Researcher: The target is a PilT domain-containing protein from Chromatiaceae, with this sequence: MNPPLKTLFDISVLVDALTNAEHPAPESSAALTLAATGHITGYVCAATIESLHDLLARTHGYPGASAKLSALRAMLEIAPVDAEVIDSAMGLGWRYFDDALIHECARVNGLDRVISLNAPDFDAATLPVLAPGELLRQVQAAAA

The starting minibinder is: MSAEERAREVFLKMYRLVKEYKRKAGPFTEEEERELERALRSVPKSVFGGYVDEEFFRKYLEELKS

Computed backbone of the complex, before any changes:
């Protein structure tokens, strides 16, 4: 039996999922559900956590942001950022360091793919970078 | 383990993390308590809504108030 694929969630998906409470749930929230139910092994880059808290706190205050991060931590594993990840990301020479960092965090830590609302902007990626809807379809197809 | 069982375990982990955060960082103002409750309700509703019923969420959210 193949283990669930290891998927790194970028900040765009996490902000979308954590700031919207609409019905029906947006695809970003459905992607977190896949992690919460064990259909995927979800990860977030360690460098993303501080940026995410800052963004959430602007809307929800510090206690609200911390509560949402606690929920996220219950669903996702942390992908560490060490010197190898940083050096590798810097070595890509990509225009936007955040995208390079997310990509190389996933690759260096042996993760299978990245999920991002900005998947088309990852033109030079060597790992699959999926939109949430694409992830949902791939997981459904694999279960069939 | 079923998806429902996994979702319940993840929700309980979230509950424990939030309870510990409240204990260490509190007390909070009324506004901060409302924002914290709203944050806790919105995540379970959007992520767990098909796997863990609303009464289960309400029970644990009420326990966090005490």
């Amino acid at each position: 039996m193949n283990p669930p694929l290891k998927t790194l969630f970028d900040i765009s998906v996490l902000v979308d999922a954590l700031t919207n409470a609409e019905h029906p749930a947006p695809e970003s929230s459905a992607a977190l559900t896949l992690a919460a139910t064990g259909h995927i092994t979800g990860y977030v880059c360690a460098a993303t956590i501080e940026s995410l808290h800052d963004l959430l706190a602007r809307t929800h205050g510090y206690p609200g942001a911390s509560a949402k991060l606690s929920a996220l931590r219950a669903m996702l594993e942390i992908a560490p950022v060490d010197a190898e990840v940083i050096d590798s990301a810097m070595g890509l020479g990509w225009r936007y360091f955040d995208d390079a960092l997310i990509h190389e965090c996933a690759r260096v830590n042996g993760l299978d793919r990245v999920i991002s609302l900005n998947a088309p902007d990852f033109d030079a990626a060597t790992l699959p970078v999926l939109a949430p809807g694409e992830l949902l379809r791939q997981v459904q197809a694999a279960a069939a | 383990m079923s998806a429902e069982e996994r979702a319940r375990e993840v929700f309980l982990k979230m509950y424990r993390l939030v309870k510990e955060y409240k204990r260490k960082a509190g007390p909070f103002t009324e506004e901060e308590e409302r924002e914290l409750e709203r944050a806790l309700r919105s995540v379970p509703k959007s992520v767990f809504g098909g796997y863990v019923d609303e009464e289960f969420f309400r029970k644990y959210l009420e326990e966090l108030k005490s």

Modeller: All the structures and binding effects discussed here are computed predictions, not measurements.

Researcher: With that binder as the template, is Val47Ile likely to make it stickier toward the target?

Modeller: No, likely unchanged, so Val47 stays. In the binder's second helix, either residue rests against the target's Leu32, Thr33 and Met75 and makes a backbone hydrogen bond to Thr33. The extra carbon finds no new partner.

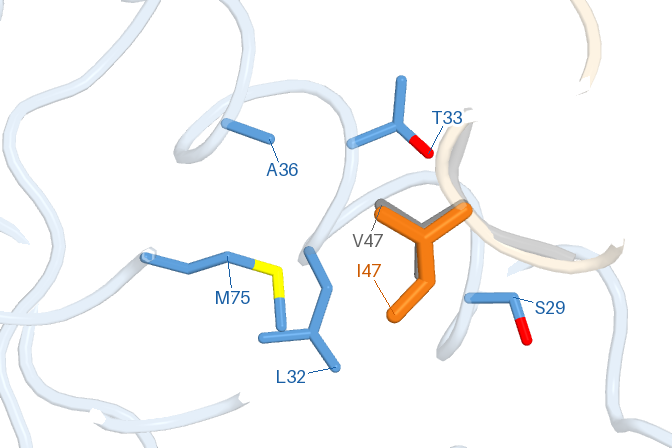
Val47Ile, with the old side chain gray, the new one orange, and target residues, including Leu32, Thr33 and Met75, blue. Only one of the repeated predictions is pictured each time, with dashes for its possible hydrogen bonds; the description keeps to bonds found in a majority of the models.

Researcher: Does Val10Phe compromise recognition of the target?

Modeller: Yes, predicted recognition suffers, and Val10 stays. From the first helix, valine nestles against the target's Ala36, Ala74 and Met75. With phenylalanine, the binder cannot be placed reliably, perhaps because the ring is too large for that spot.

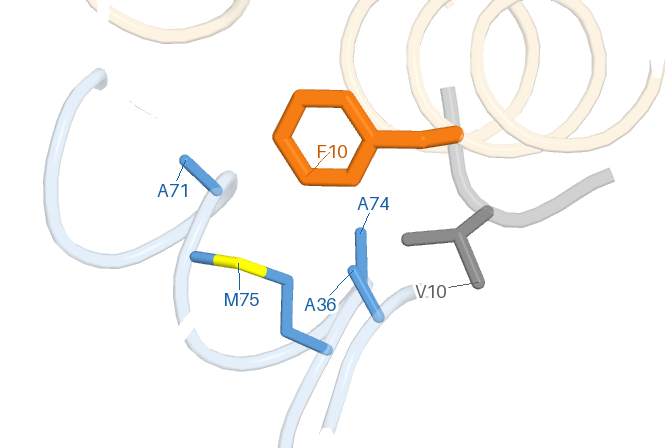
Val10Phe beside target residues Ala36, Ala74 and Met75.

Researcher: How does Met14Phe stack up against the template on binding?

Modeller: Ahead of it in the predictions, so it becomes the template. This first-helix methionine touches the target's Ala71, while phenylalanine covers Ser70 too. A broad ring may suit these small residues. Elsewhere, binder Glu35 gains contact with target His60, and binder Leu40 leaves target Ala67.

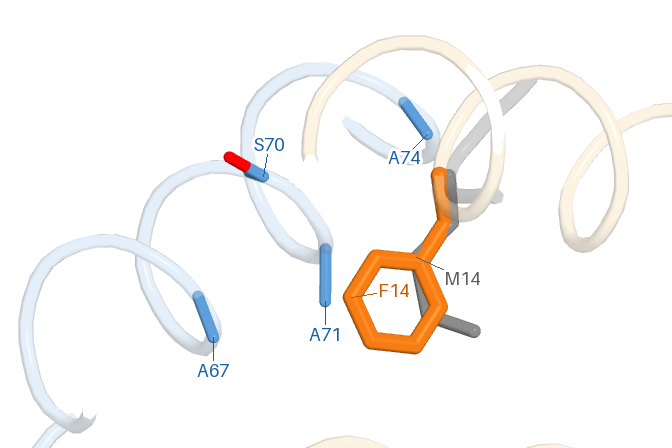
Met14Phe beside target residues Ser70 and Ala71.

Researcher: Does the Phe14Asn design outperform the template at binding?

Modeller: No, it is predicted to underperform badly, so Phe14 remains. The ring that lies over the target's Ser70 and Ala71 is gone, and no dependable bound arrangement emerges. Asparagine is probably too short and polar to replace it.

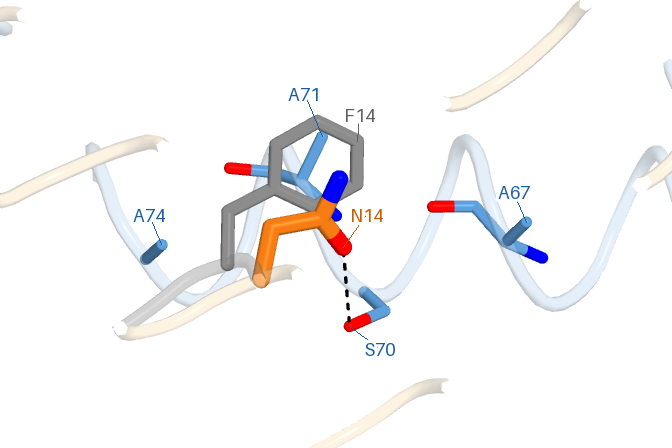
Phe14Asn beside target residues Ser70 and Ala71.

Researcher: What's the likely effect of Leu36Ser?

Modeller: Likely a large loss in binding, so Leu36 stays. This second-helix leucine leans on the target's Pro63, whereas the serine design's placement is uncertain. A small hydroxyl side chain presumably cannot supply the same nonpolar contact with the proline ring.

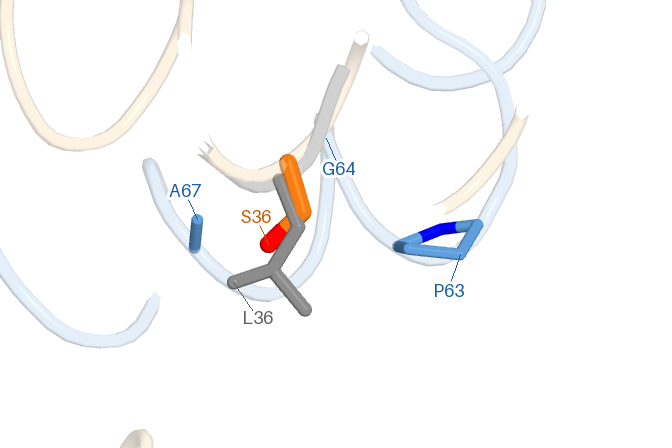
Leu36Ser near target residues Pro63, Gly64 and Ala67.

Researcher: Is Glu35Gln likely to make the binder stickier?

Modeller: Yes, likely stickier, and Gln35 joins the template. Both side chains reach from the second helix to the target's His60, so removing the charge while keeping the length may be what helps. Binder Ser46 also gains a backbone hydrogen bond to target Ser29, while binder Phe28 loses touch with target Pro63.

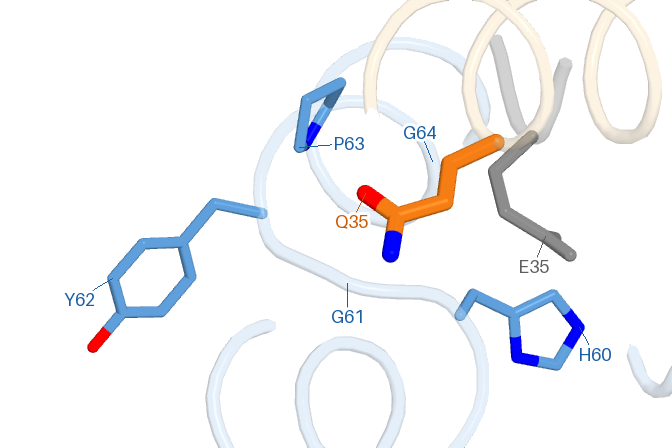
Glu35Gln near target residues His60 and Gly61.

Researcher: Do Phe14Tyr, Ala39Leu and Val47Pro together compromise recognition?

Modeller: Yes, modelled recognition is severely compromised, and the template stands. In the template, Phe14 meets target Ser70 and Ala71, Ala39 meets target Gly64 and Lys68, and Val47 meets target Leu32 and Met75, with a backbone hydrogen bond to Thr33. The new design has no trustworthy placement. Tyrosine adds a hydroxyl, leucine adds bulk and proline can distort a helix, but the blame cannot be pinned on any one.

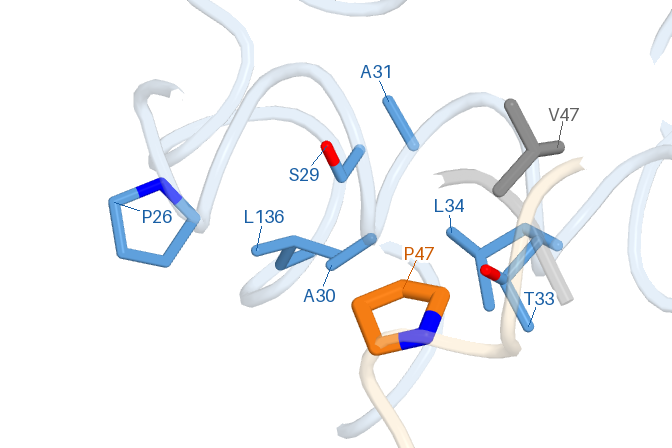
Val47Pro, with the variant laid onto the earlier design's pose, near target residues Ser29, Ala30 and Thr33.

Researcher: How does Gln35Ser stack up against the template?

Modeller: Far behind it on predicted binding, so Gln35 stays. Glutamine lies against the target's His60, while serine hydrogen-bonds to that residue's backbone, and binder Phe28 regains target Pro63. The new bond apparently cannot make up for losing the longer side chain's packing.

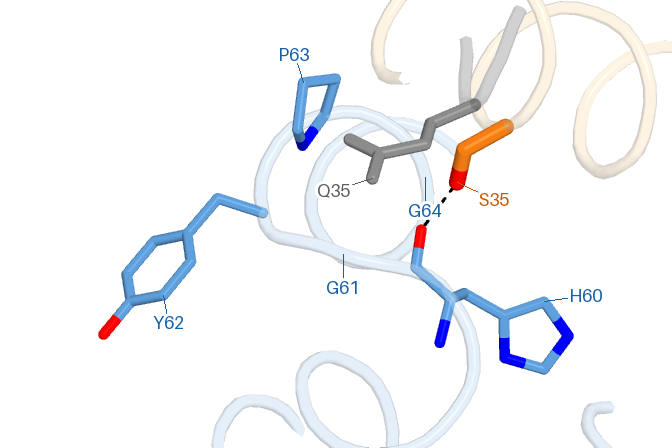
Gln35Ser near target residues His60, Gly61 and Pro63.

Researcher: Does a design with Phe14Gln, Val18Ile and Leu36Phe outperform the template?

Modeller: No, it is expected to bind far less well, and none of the three is kept. The original residues touch the target at Ser70 and Ala71, at Ala67, and at Pro63, respectively. How their replacements would sit is unresolved. Polarity at 14 would echo the asparagine result, but crowding at 18 or 36 is also plausible.

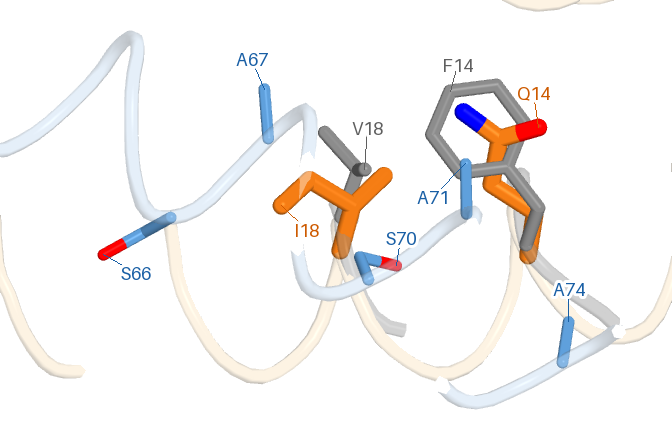
Phe14Gln and Val18Ile beside target residues Ala67, Ser70 and Ala71.

Researcher: What's the likely effect of combining Ala3Asp, Ser42Glu and Phe48Leu?

Modeller: Likely a gain in binding, and all three enter the template. In the first helix, Asp3 keeps alanine's contact with target Thr37 and adds packing and a hydrogen bond with target His39. In the second, Glu42 trades serine's hydrogen bond to target Lys68 for a salt bridge, and touches target Ala21 instead of Asn20. At loop position 48, phenylalanine contacts target Ala36 and Met75, whereas leucine only grazes Ala36. Binder Val47 also regains packing against target Thr33, while binder Ser46 loses its bond to target Ser29. The new polar pairings could explain the gain, but no mutation is tested alone.

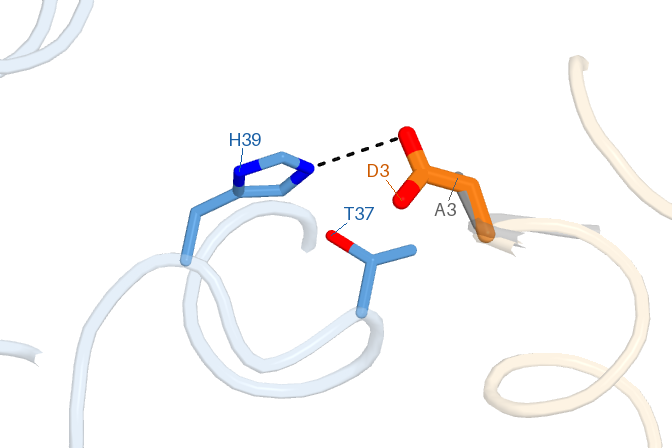
Ala3Asp beside target residues Thr37 and His39.

Researcher: Is Leu48Glu likely to make the binder stickier?

Modeller: No, likely much less sticky, so Leu48 stays. Although leucine merely brushes the target's Ala36, glutamate leaves the binder without a convincing bound position. A charge may be unwelcome beside that nonpolar patch.

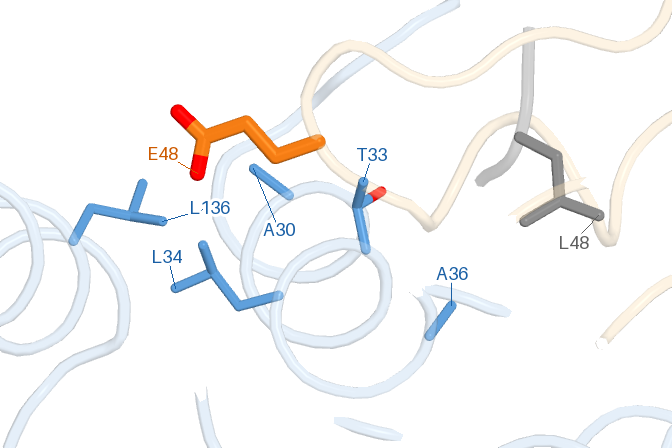
Leu48Glu, with the variant laid onto the earlier design's pose, near target residues Thr33, Leu34 and Ala36.

Researcher: Does Gln35Tyr compromise recognition?

Modeller: Yes, computed recognition is weaker, and Gln35 remains. Tyrosine meets the target's His60 as glutamine does, and binder Phe28 returns to target Pro63. These contacts don't explain the loss.

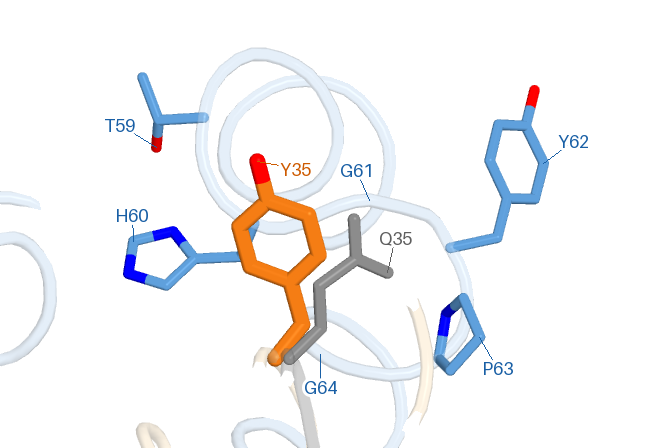
Gln35Tyr near target residues Thr59, His60 and Gly61.

Researcher: How does the reversal Phe14Met stack up against the template?

Modeller: Roughly level in predicted binding, so Phe14 stays. Methionine keeps the target's Ala71 and exchanges Ser70 for Ala74 and Met75. Binder Leu17, Phe28 and Gln35 pick up target Ala74, Pro63 and Gly61, respectively, while binder Val10 loses target Met75. Phenylalanine's earlier advantage seems to depend on the surrounding sequence, and here either large hydrophobic residue serves.

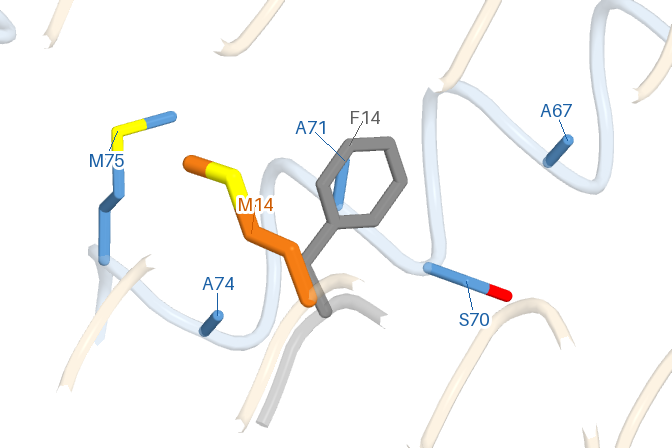
Phe14Met beside target residues Ser70, Ala71, Ala74 and Met75.

Researcher: Does the Leu17Met design outperform the template at binding?

Modeller: Yes, it is predicted to outperform, and it becomes the template. From the first helix, leucine touches the target's Ser70, while methionine also reaches Arg73. Its longer, flexible chain may fit along the arginine's hydrocarbon stem. Binder Ser46 and Gly49 gain backbone hydrogen bonds to target Ser29 and Thr33, respectively. Binder Gln35 adds target Gly61, though binder Val47 stops packing against target Thr33.

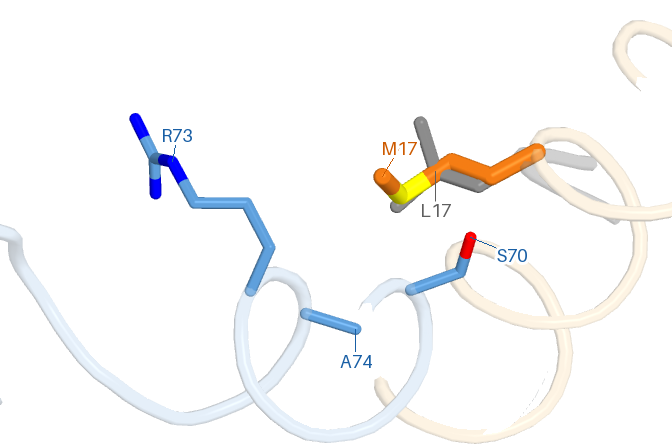
Leu17Met beside target residues Ser70, Arg73 and Ala74.

Researcher: What's the likely effect of Glu32Met?

Modeller: Likely no real change, so Glu32 stays. Either side chain in this second-helix position rests on the target's Pro63, suggesting that the charge matters little. Binder Phe14 adds target Ala67, and binder Gln35 shifts from target Gly61 to Pro63, without evident benefit.

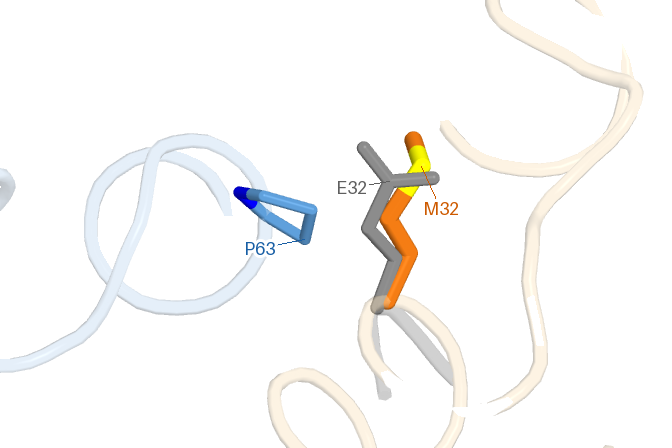
Glu32Met beside target residue Pro63.

Researcher: Is Leu48Val likely to make the binder stickier?

Modeller: No, likely far less sticky, and Leu48 is kept. Leucine now skims the target's Thr33, Ala36 and Met75, while valine skims only Thr33. Binder Val47 loses target Leu32, and binder Ala39 gains target Gly64. The shorter, beta-branched residue may unsettle the loop, though such light contacts hardly explain so large a drop.

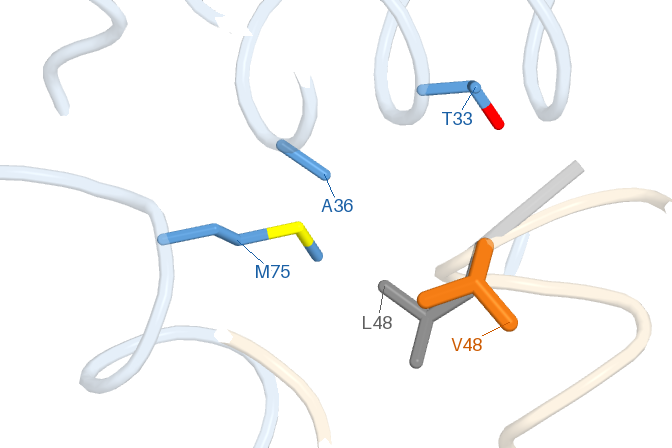
Leu48Val near target residues Thr33, Ala36 and Met75.

Researcher: Which design is best overall?

Modeller: The one carrying Ala3Asp, Met14Phe, Leu17Met, Glu35Gln, Ser42Glu and Phe48Leu. It is predicted to bind far better than the starting binder, and its interface is modelled with confidence. Its sequence is: MSDEERAREVFLKFYRMVKEYKRKAGPFTEEEERQLERALREVPKSVLGGYVDEEFFRKYLEELKS

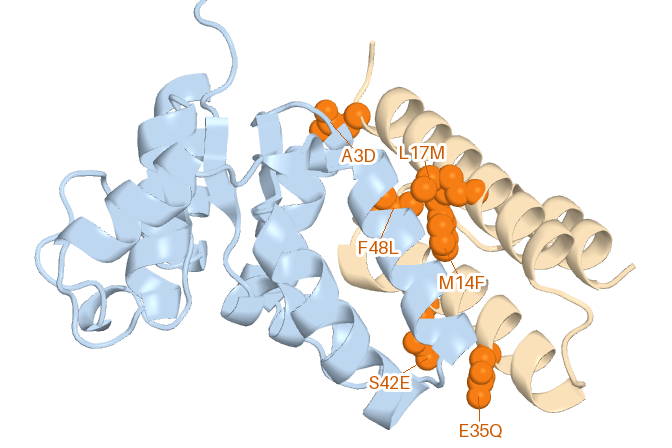
The whole final complex, with the target pale blue, the binder pale orange and the side chains that differ from the start as orange spheres.

Researcher: What does this target want from a binder?

Modeller: The predictions favor a hydrophobic face fitted to the target's alanine-rich helical surface. On the binder, that means compact valine at 10 against target Ala36, Ala74 and Met75, phenylalanine or methionine at 14 over target Ala71, and methionine at 17 reaching target Arg73. Leucine at 36 suits target Pro63, and valine or isoleucine at 47 suits target Leu32 and Met75.

Around that face, they favor glutamine at 35 beside target His60, with backbone hydrogen bonds from binder positions 46, 47 and 49 to target Ser29 and Thr33. Binder Asp3 facing target His39 and binder Glu42 facing target Lys68 are supported only as a set with the binder's Leu48.

They argue against a bulky ring at 10, small polar residues at 14 or 36, serine or tyrosine at 35, and glutamate or valine at 48, a position that appears sensitive despite its faint contact with the target.